# Substitutions in a minibinder against a Bacteroidales flavodoxin family protein

The target is a flavodoxin family protein from Bacteroidales.

Target sequence: MKITLLNGSPRNGNTSKALLCFKDSLDSMHSIVQYNLYENSIKACRNCNCCQKEENGCIHNDDSNKILQTLIESDVIVFGTPVYYWGVSAQMKLLIDKFYSVNSRLTVKKKIIVIATGANPLDNIQYDLIDKQFHAISDYLHWDMIKFIPVSAYEPDDITGQNDIISEIKETAISLK

Starting binder sequence: VHYGEVSVDLPDVDEGTEVLLEAFNRKTGELIYKWAPVDANGRAAVSDLENPDDYDVRVVSIR

Predicted starting complex, target first:
Amino acid sequence: MKITLLNGSPRNGNTSKALLCFKDSLDSMHSIVQYNLYENSIKACRNCNCCQKEENGCIHNDDSNKILQTLIESDVIVFGTPVYYWGVSAQMKLLIDKFYSVNSRLTVKKKIIVIATGANPLDNIQYDLIDKQFHAISDYLHWDMIKFIPVSAYEPDDITGQNDIISEIKETAISLK
Amino acid sequence: VHYGEVSVDLPDVDEGTEVLLEAFNRKTGELIYKWAPVDANGRAAVSDLENPDDYDVRVVSIR
């Protein structure tokens, strides 16, 4: 399968480690691409609607257009994001807003995996809010959201000792054929 | 368009050992990951890359 990972974290912390754990468990047959969104220049949507005639990307040509083309071609999208103020990171949100520019091309059956790393305990509403947001996006785009993995970790290496979460990440990667 | 490979030398790793290669495209910021075996010459490679000279490659995992 063609698997694309989106890293919404600005630093090499728990989100990056979770995504590495996922890649470590992938079969060698998969095509694996990752974008570290904070290493990319993504401008905010300006609501100009210039993209709506062709749906071939934003006319304000930034790094989002290459990423969006990769997502269109992907069978699986993995969203790895820190929880910032009950939501995804700013760069992740900037990219998600650009889905509008290619909406009809993204409305194709795909598998979606979401890994959300936050400092609060797992019963905090922040994980439920993010889970529901991605379910709504997936329903709208006809995507199959196969897994949501909340991670409670606030020190940069806290995920390393969480064997149950690590096992869930690994099993999810192994389940991809 | 030129297709080719980028490789790393792994002289201390046994032939057949799988390593996870990270190929970073300096022009696009794209990261390609490939599980590749170490060959008989002690090398592992990411093959079939468009414009291989644009990539920096390193090992990020071994199994």

All structures and binding outcomes here are computed predictions, not experimental measurements.

## Y33L

When you put Y33L into the starting binder, predicted affinity for the target falls sharply. Y33, on the binder's third strand, rests against target K23, I32 and Q34, and its backbone hydrogen bonds to that of target I32. With leucine there, no reliable complex emerges. Leucine can make the same backbone bonds, so the likely loss is the broad tyrosine side chain. The starting design remains the running best.

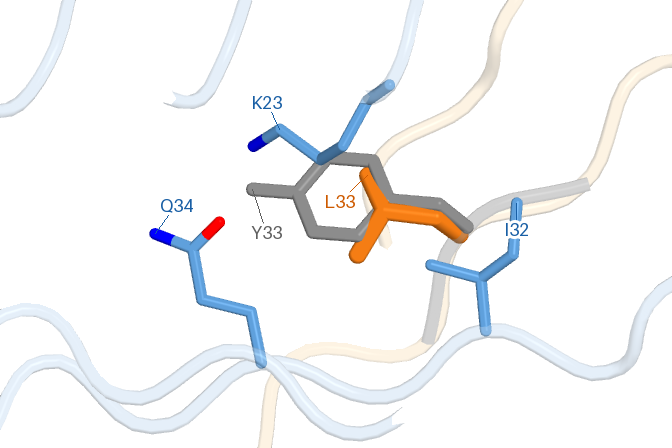
Binder Y33L beside target K23, I32 and Q34, with the old side chain gray, the new one orange and target residues blue. These views use one predicted model apiece and draw its polar contacts as dashes; the text counts only contacts that most of the models share.

## E30K, Y33E, V60I and R63M

Predicted binding deteriorates greatly versus the running best, and the mutant is dropped. Beforehand, binder E30 lies against target V33 and Y35 and hydrogen bonds to the latter, V60 grazes target L20, and R63 bonds to the backbone of target D24 and L26. The mutant cannot be placed with confidence. Trading the Y33 ring for a charge is a plausible cause, but four simultaneous substitutions prevent a firm assignment.

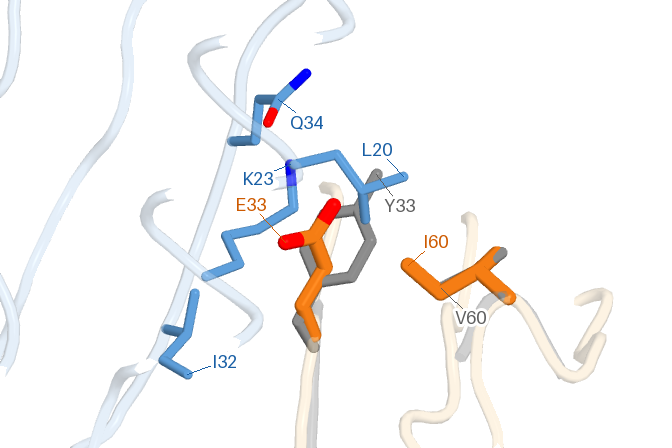
Binder Y33E and V60I, overlaid on the earlier pose, with target L20, K23, I32 and Q34.

## G29K

The thing to know about G29K is that it strengthens the modelled interaction with the target. Glycine at this third-strand position makes no lasting contact, whereas lysine brushes target Q34, Y35, E39 and N40. Its positive charge may suit the acidic E39, though such light contacts leave the reason uncertain. This mutant becomes the running best.

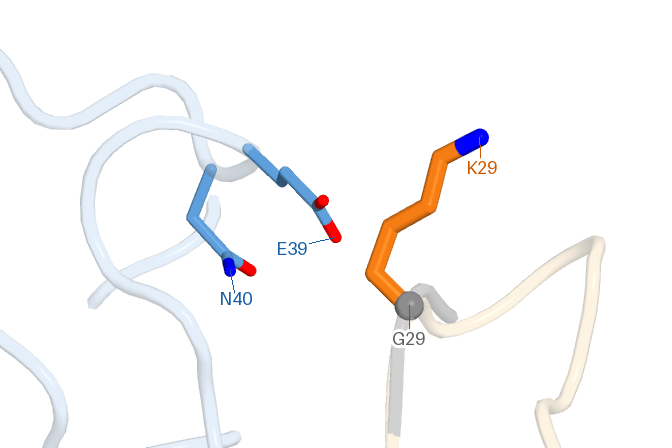
Binder G29K with target E39 and N40.

## S61Y

The binder with S61Y is predicted to underperform the running best. Serine, on the binder's fifth strand, hydrogen bonds to D24 in a target helix, while tyrosine only leans on it. Two more hydrogen bonds disappear, from binder W35 and R63 to the backbone of target K23 and L26 respectively. The D24 carboxylate seems to prefer a well-placed hydrogen bond donor to a ring, and S61 stays.

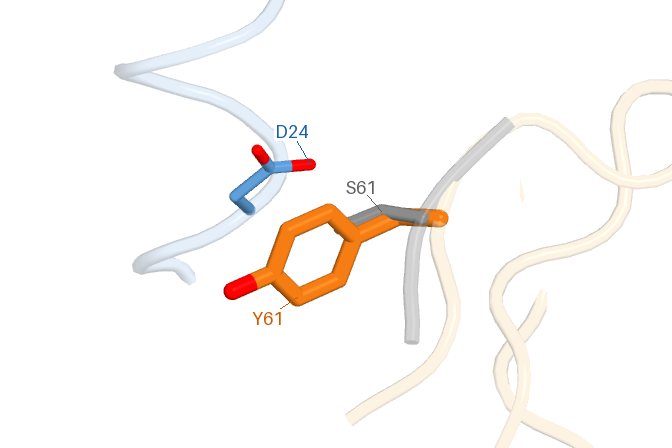
Binder S61Y with target D24.

## E30S, L31K, I32L and R63M

When you make these four substitutions together, computed affinity drops steeply. In the running best, binder L31 pairs its backbone with target Q34, flanked by E30 on target V33 and Y35 and by a lightly touching binder I32.

The mutant docks differently. Its S30 meets target I149 and hydrogen bonds to E168, K31 forms salt bridges with target D128 and D131 and pairs with the F148 backbone, and L32 lies on target K147. Binder M63 loses the arginine's bond to target L26. Attractive new contacts need not make up for an abandoned site, and none of these substitutions is kept.

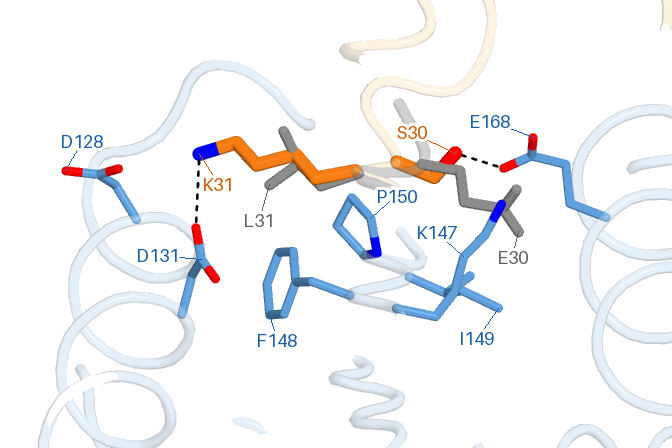
Binder E30S and L31K, with the old binder overlaid on the new pose, near target D128, D131, F148, I149 and E168.

## R63K

Modelled binding holds about steady versus the running best. The binder's terminal arginine hydrogen bonds to the backbone of target L26, while lysine finds no stable partner. The bond from binder W35 to target K23 also goes, which suggests that neither bond contributes much. With no gain to carry forward, R63 remains.

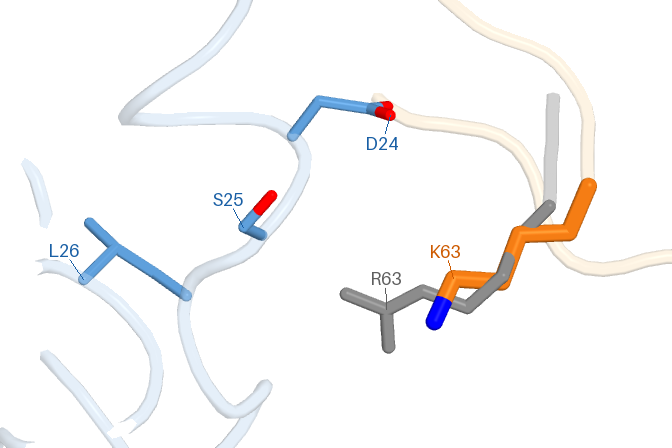
Binder R63K with target D24, S25 and L26.

## L20V

The point about L20V is that it severely weakens the predicted interaction. Binder L20, on the second strand, presses against target K23, and the valine mutant has no dependable bound arrangement. Valine is shorter and branches closer to the backbone, so it may fail to reach the lysine's hydrocarbon stem or to support neighboring binder side chains. Leucine is retained.

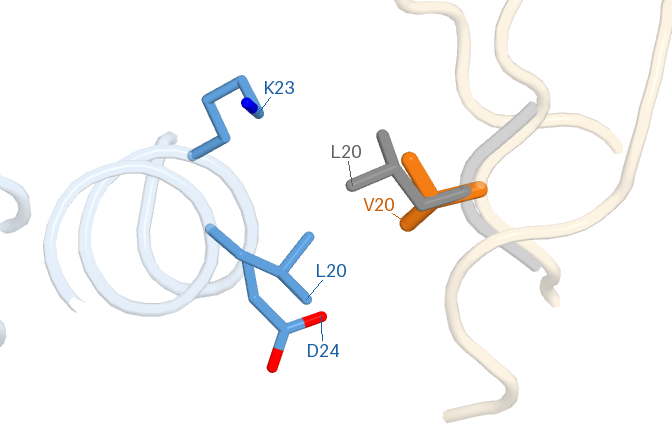
Binder L20V with the target's own L20, K23 and D24.

## L31Y

The binder with L31Y is expected to outbind the running best. Like leucine, tyrosine lies against target Q34 and pairs with its backbone, but it also reaches target N36 and E39 and hydrogen bonds to E39. A longer side chain with a polar tip appears to suit this polar patch. The gain comes despite loss of the bond from binder W35 to target K23. The running best now carries G29K and L31Y.

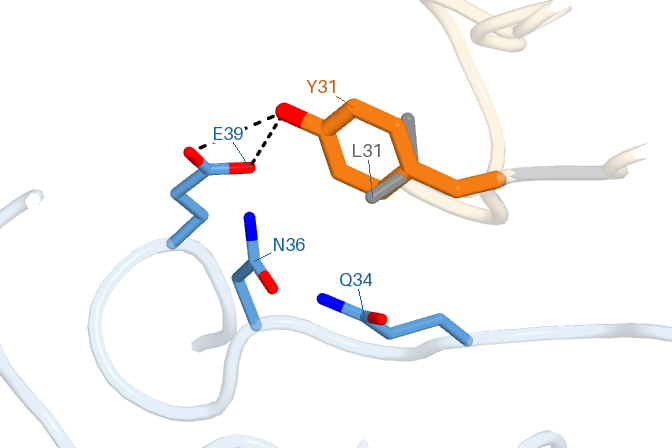
Binder L31Y with target Q34, N36 and E39.

## E18Y, F24L, E30R and R63Q

When you introduce this set, predicted affinity stays about level. On the binder's second strand, E18Y and F24L give up faint contacts with target S28 and E39 respectively. R30 still lies against target V33 and Y35 but lacks the glutamate's hydrogen bond, and Q63 loses the bonds to the backbone of target D24 and L26. These interactions look dispensable, although gains and losses could be cancelling. The running best is unchanged.

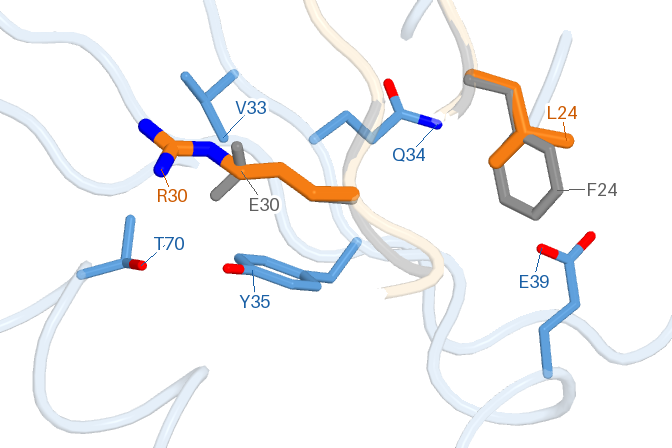
Binder E30R and F24L with target V33, Q34, Y35, E39 and T70.

## E30D

Computed binding deteriorates versus the running best, so E30 stays. Aspartate keeps the charge but is one carbon shorter. It still touches target Y35, yet loses both the hydrogen bond to it and the contact with target V33, while binder W35 regains its bond to target K23. Since the R30 mutant also lacks the Y35 bond and holds level, failure to cover V33 is the likelier problem.

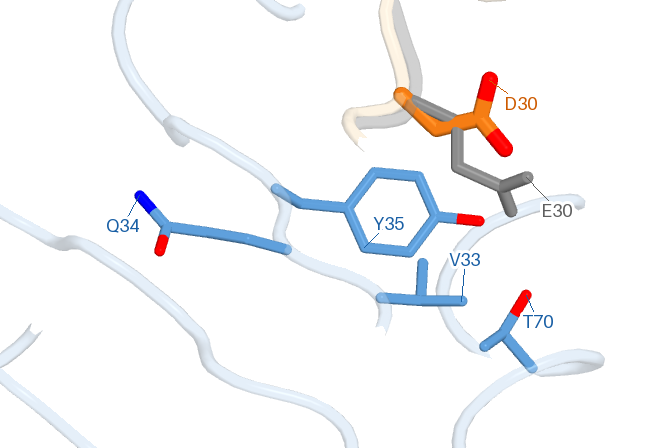
Binder E30D with target V33, Q34, Y35 and T70.

## I32V

The thing to know about I32V is that it leaves the predicted interaction essentially alone. Either side chain at binder position 32 only skims target I32 and V33, so removing one carbon probably costs little. Elsewhere, binder W35 gains its bond to target K23, and binder L20 loses contact with that lysine. The mutant does not replace the running best.

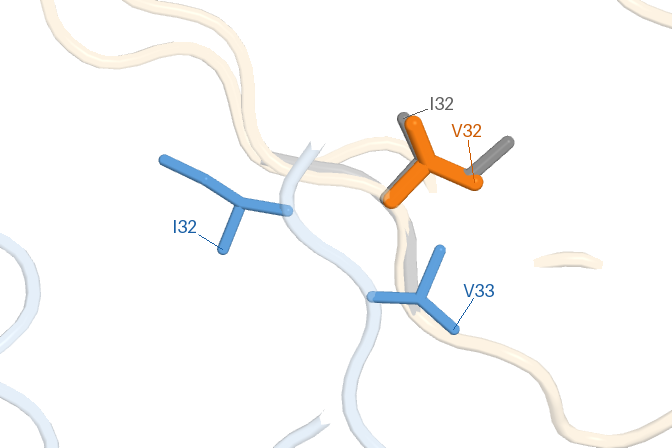
Binder I32V with the target's I32 and V33.

## K29A, Y31H, Y33L and R63K

The binder with these substitutions falls far short of the running best in predicted binding and is discarded. It replaces the lightly touching K29, the Y31 that reaches target E39, the Y33 that covers target K23, I32 and Q34, and the R63 that bonds to the target backbone. No trustworthy pose results. Y33L is damaging alone in the starting design and may suffice here, though the others could contribute.

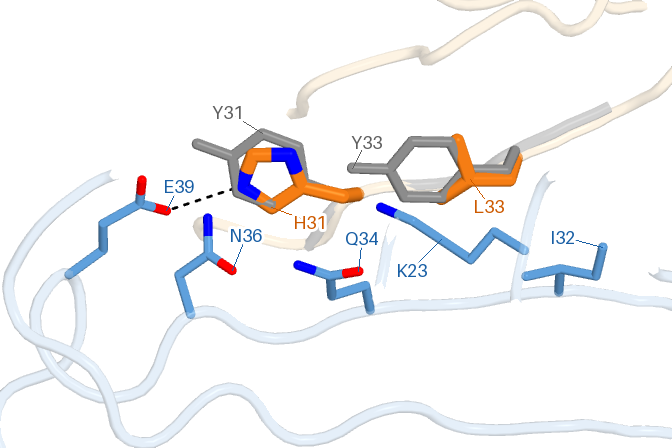
Binder Y31H and Y33L with target K23, I32, Q34, N36 and E39.

## S61R

When you put S61R into the binder, expected affinity holds roughly steady. Arginine replaces serine's hydrogen bond to target D24 with a salt bridge and lies along target L20 and D24. At target K23, the bond from binder W35 appears and the contact from binder L20 disappears. Compared with S61Y, this suggests that a large residue is tolerated if it keeps a polar link to D24. The extra contacts bring no clear gain, and the running best stands.

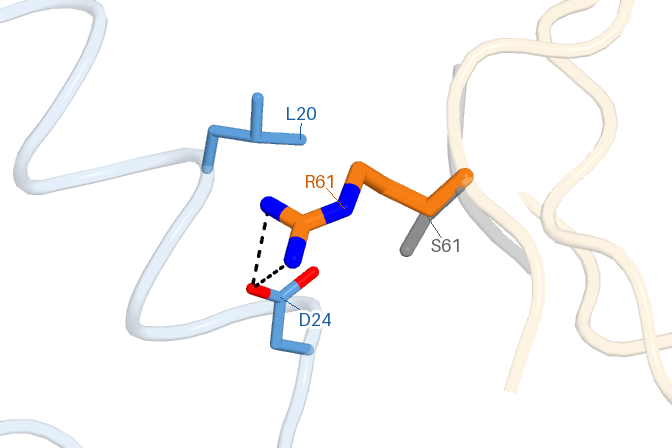
Binder S61R with target L20 and D24.

## K29M, Y33F, W35D and S61A

Predicted binding declines heavily versus the running best, and the mutant, which has no convincing placement, is set aside. K29M removes a charge near target E39, Y33F removes a hydroxyl, and S61A removes the group that bonds to target D24. W35D swaps a large ring, which rests on target D24 and S28 and bonds to the L26 backbone, for a small acid. Repulsion from D24 is plausible, but no substitution is isolated here.

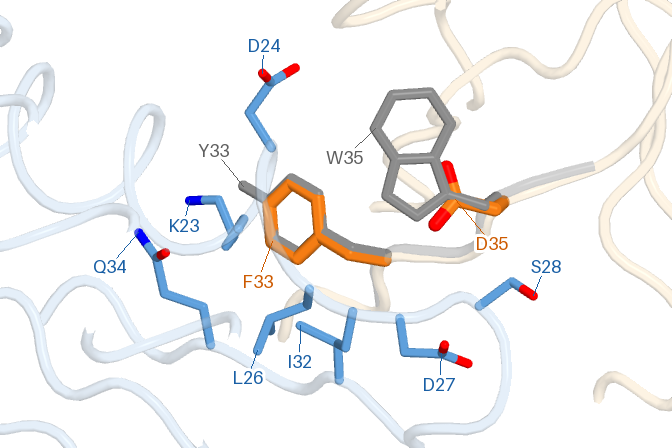
Binder Y33F and W35D, overlaid on the earlier pose, near target K23, D24, L26, S28, I32 and Q34.

## E30V, I32V, V57A and S61R

What matters about this combination is that it strengthens the computed interaction. Binder V30 covers target V33 and Y35 without a hydrogen bond, consistent with nonpolar contact being what counts there. V32 still skims target I32 and V33, and position 57, on the fifth strand, has no persistent target contact before or after. R61 again meets target L20 and forms the D24 salt bridge, while target K23 gains the bond from binder W35 and loses contact with binder L20.

I32V and S61R are each about neutral alone, so the gain may come from E30V, V57A or the substitutions acting together. All four enter the running best.

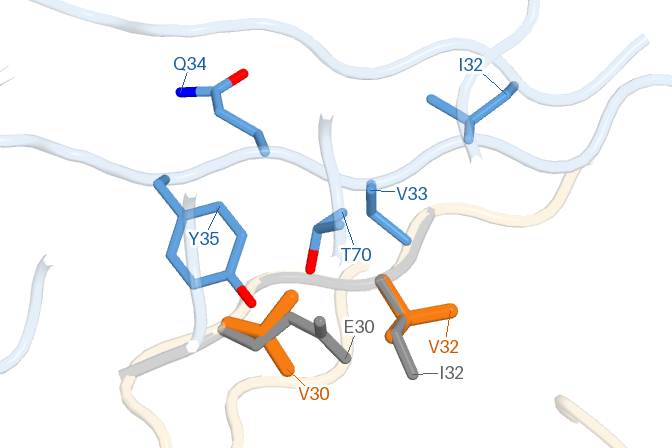
Binder E30V and I32V with target I32, V33, Q34, Y35 and T70.

## V30T, Y31F, Y33L and R61L

The binder with these four is predicted to trail the running best by a wide margin and is not kept. T30 adds polarity where valine meets target V33 and Y35, F31 lacks the hydroxyl for target E39, and L61 cannot form a salt bridge with target D24. As with every mutant that replaces Y33, no reliable complex is found, so Y33L is the leading suspect without being the proven cause.

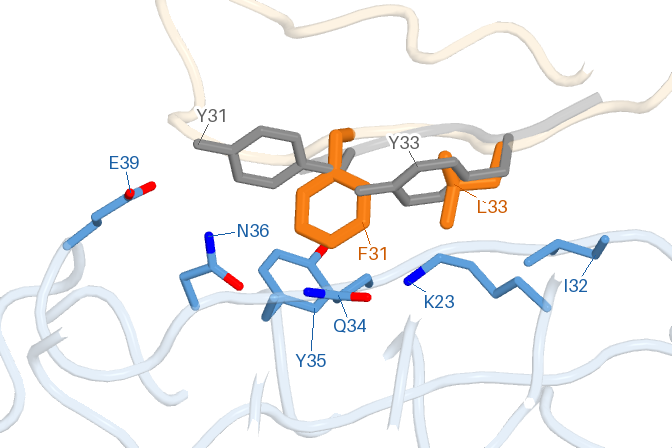
Binder Y31F and Y33L, overlaid on the earlier pose, with target K23, I32, Q34, Y35, N36 and E39.

## The overall best design

The best design carries G29K, E30V, L31Y, I32V, V57A and S61R. Its predicted binding is far better than the starting binder's, and its interface is modelled with confidence.

Final binder sequence: VHYGEVSVDLPDVDEGTEVLLEAFNRKTKVYVYKWAPVDANGRAAVSDLENPDDYDARVVRIR

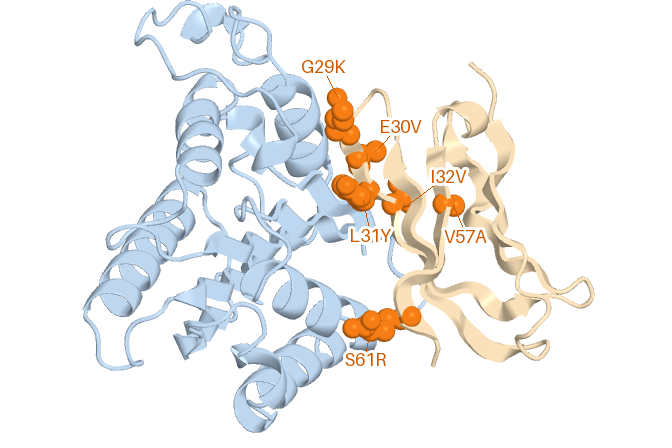
The whole final complex, with the target pale blue, the binder pale orange and side chains that differ from the start as orange spheres.

## What this target wants from a binder

The predictions favor a binder strand that pairs with the target's strand, through backbone bonds from Y31 to target Q34 and from Y33 to target I32. Tyrosine suits both positions, reaching target N36 and E39 from 31 and covering target K23, I32 and Q34 from 33. Binder position 30 appears to need contact with both target V33 and Y35 more than any particular charge. Lysine is preferred to glycine at binder position 29, and leucine to valine at 20.

Around target D24, the favored design has tryptophan at 35 and a polar partner at 61, where serine and arginine both serve. At the margins, binder T28 rests on target K66, and R63 makes bonds to the target backbone that seem optional.

The predictions argue against Y33L, L20V, E30D and S61Y individually and, less certainly, against other replacements of Y33 or an acid at 35. They favor preserving the strand pairing and extending side-chain contact around it.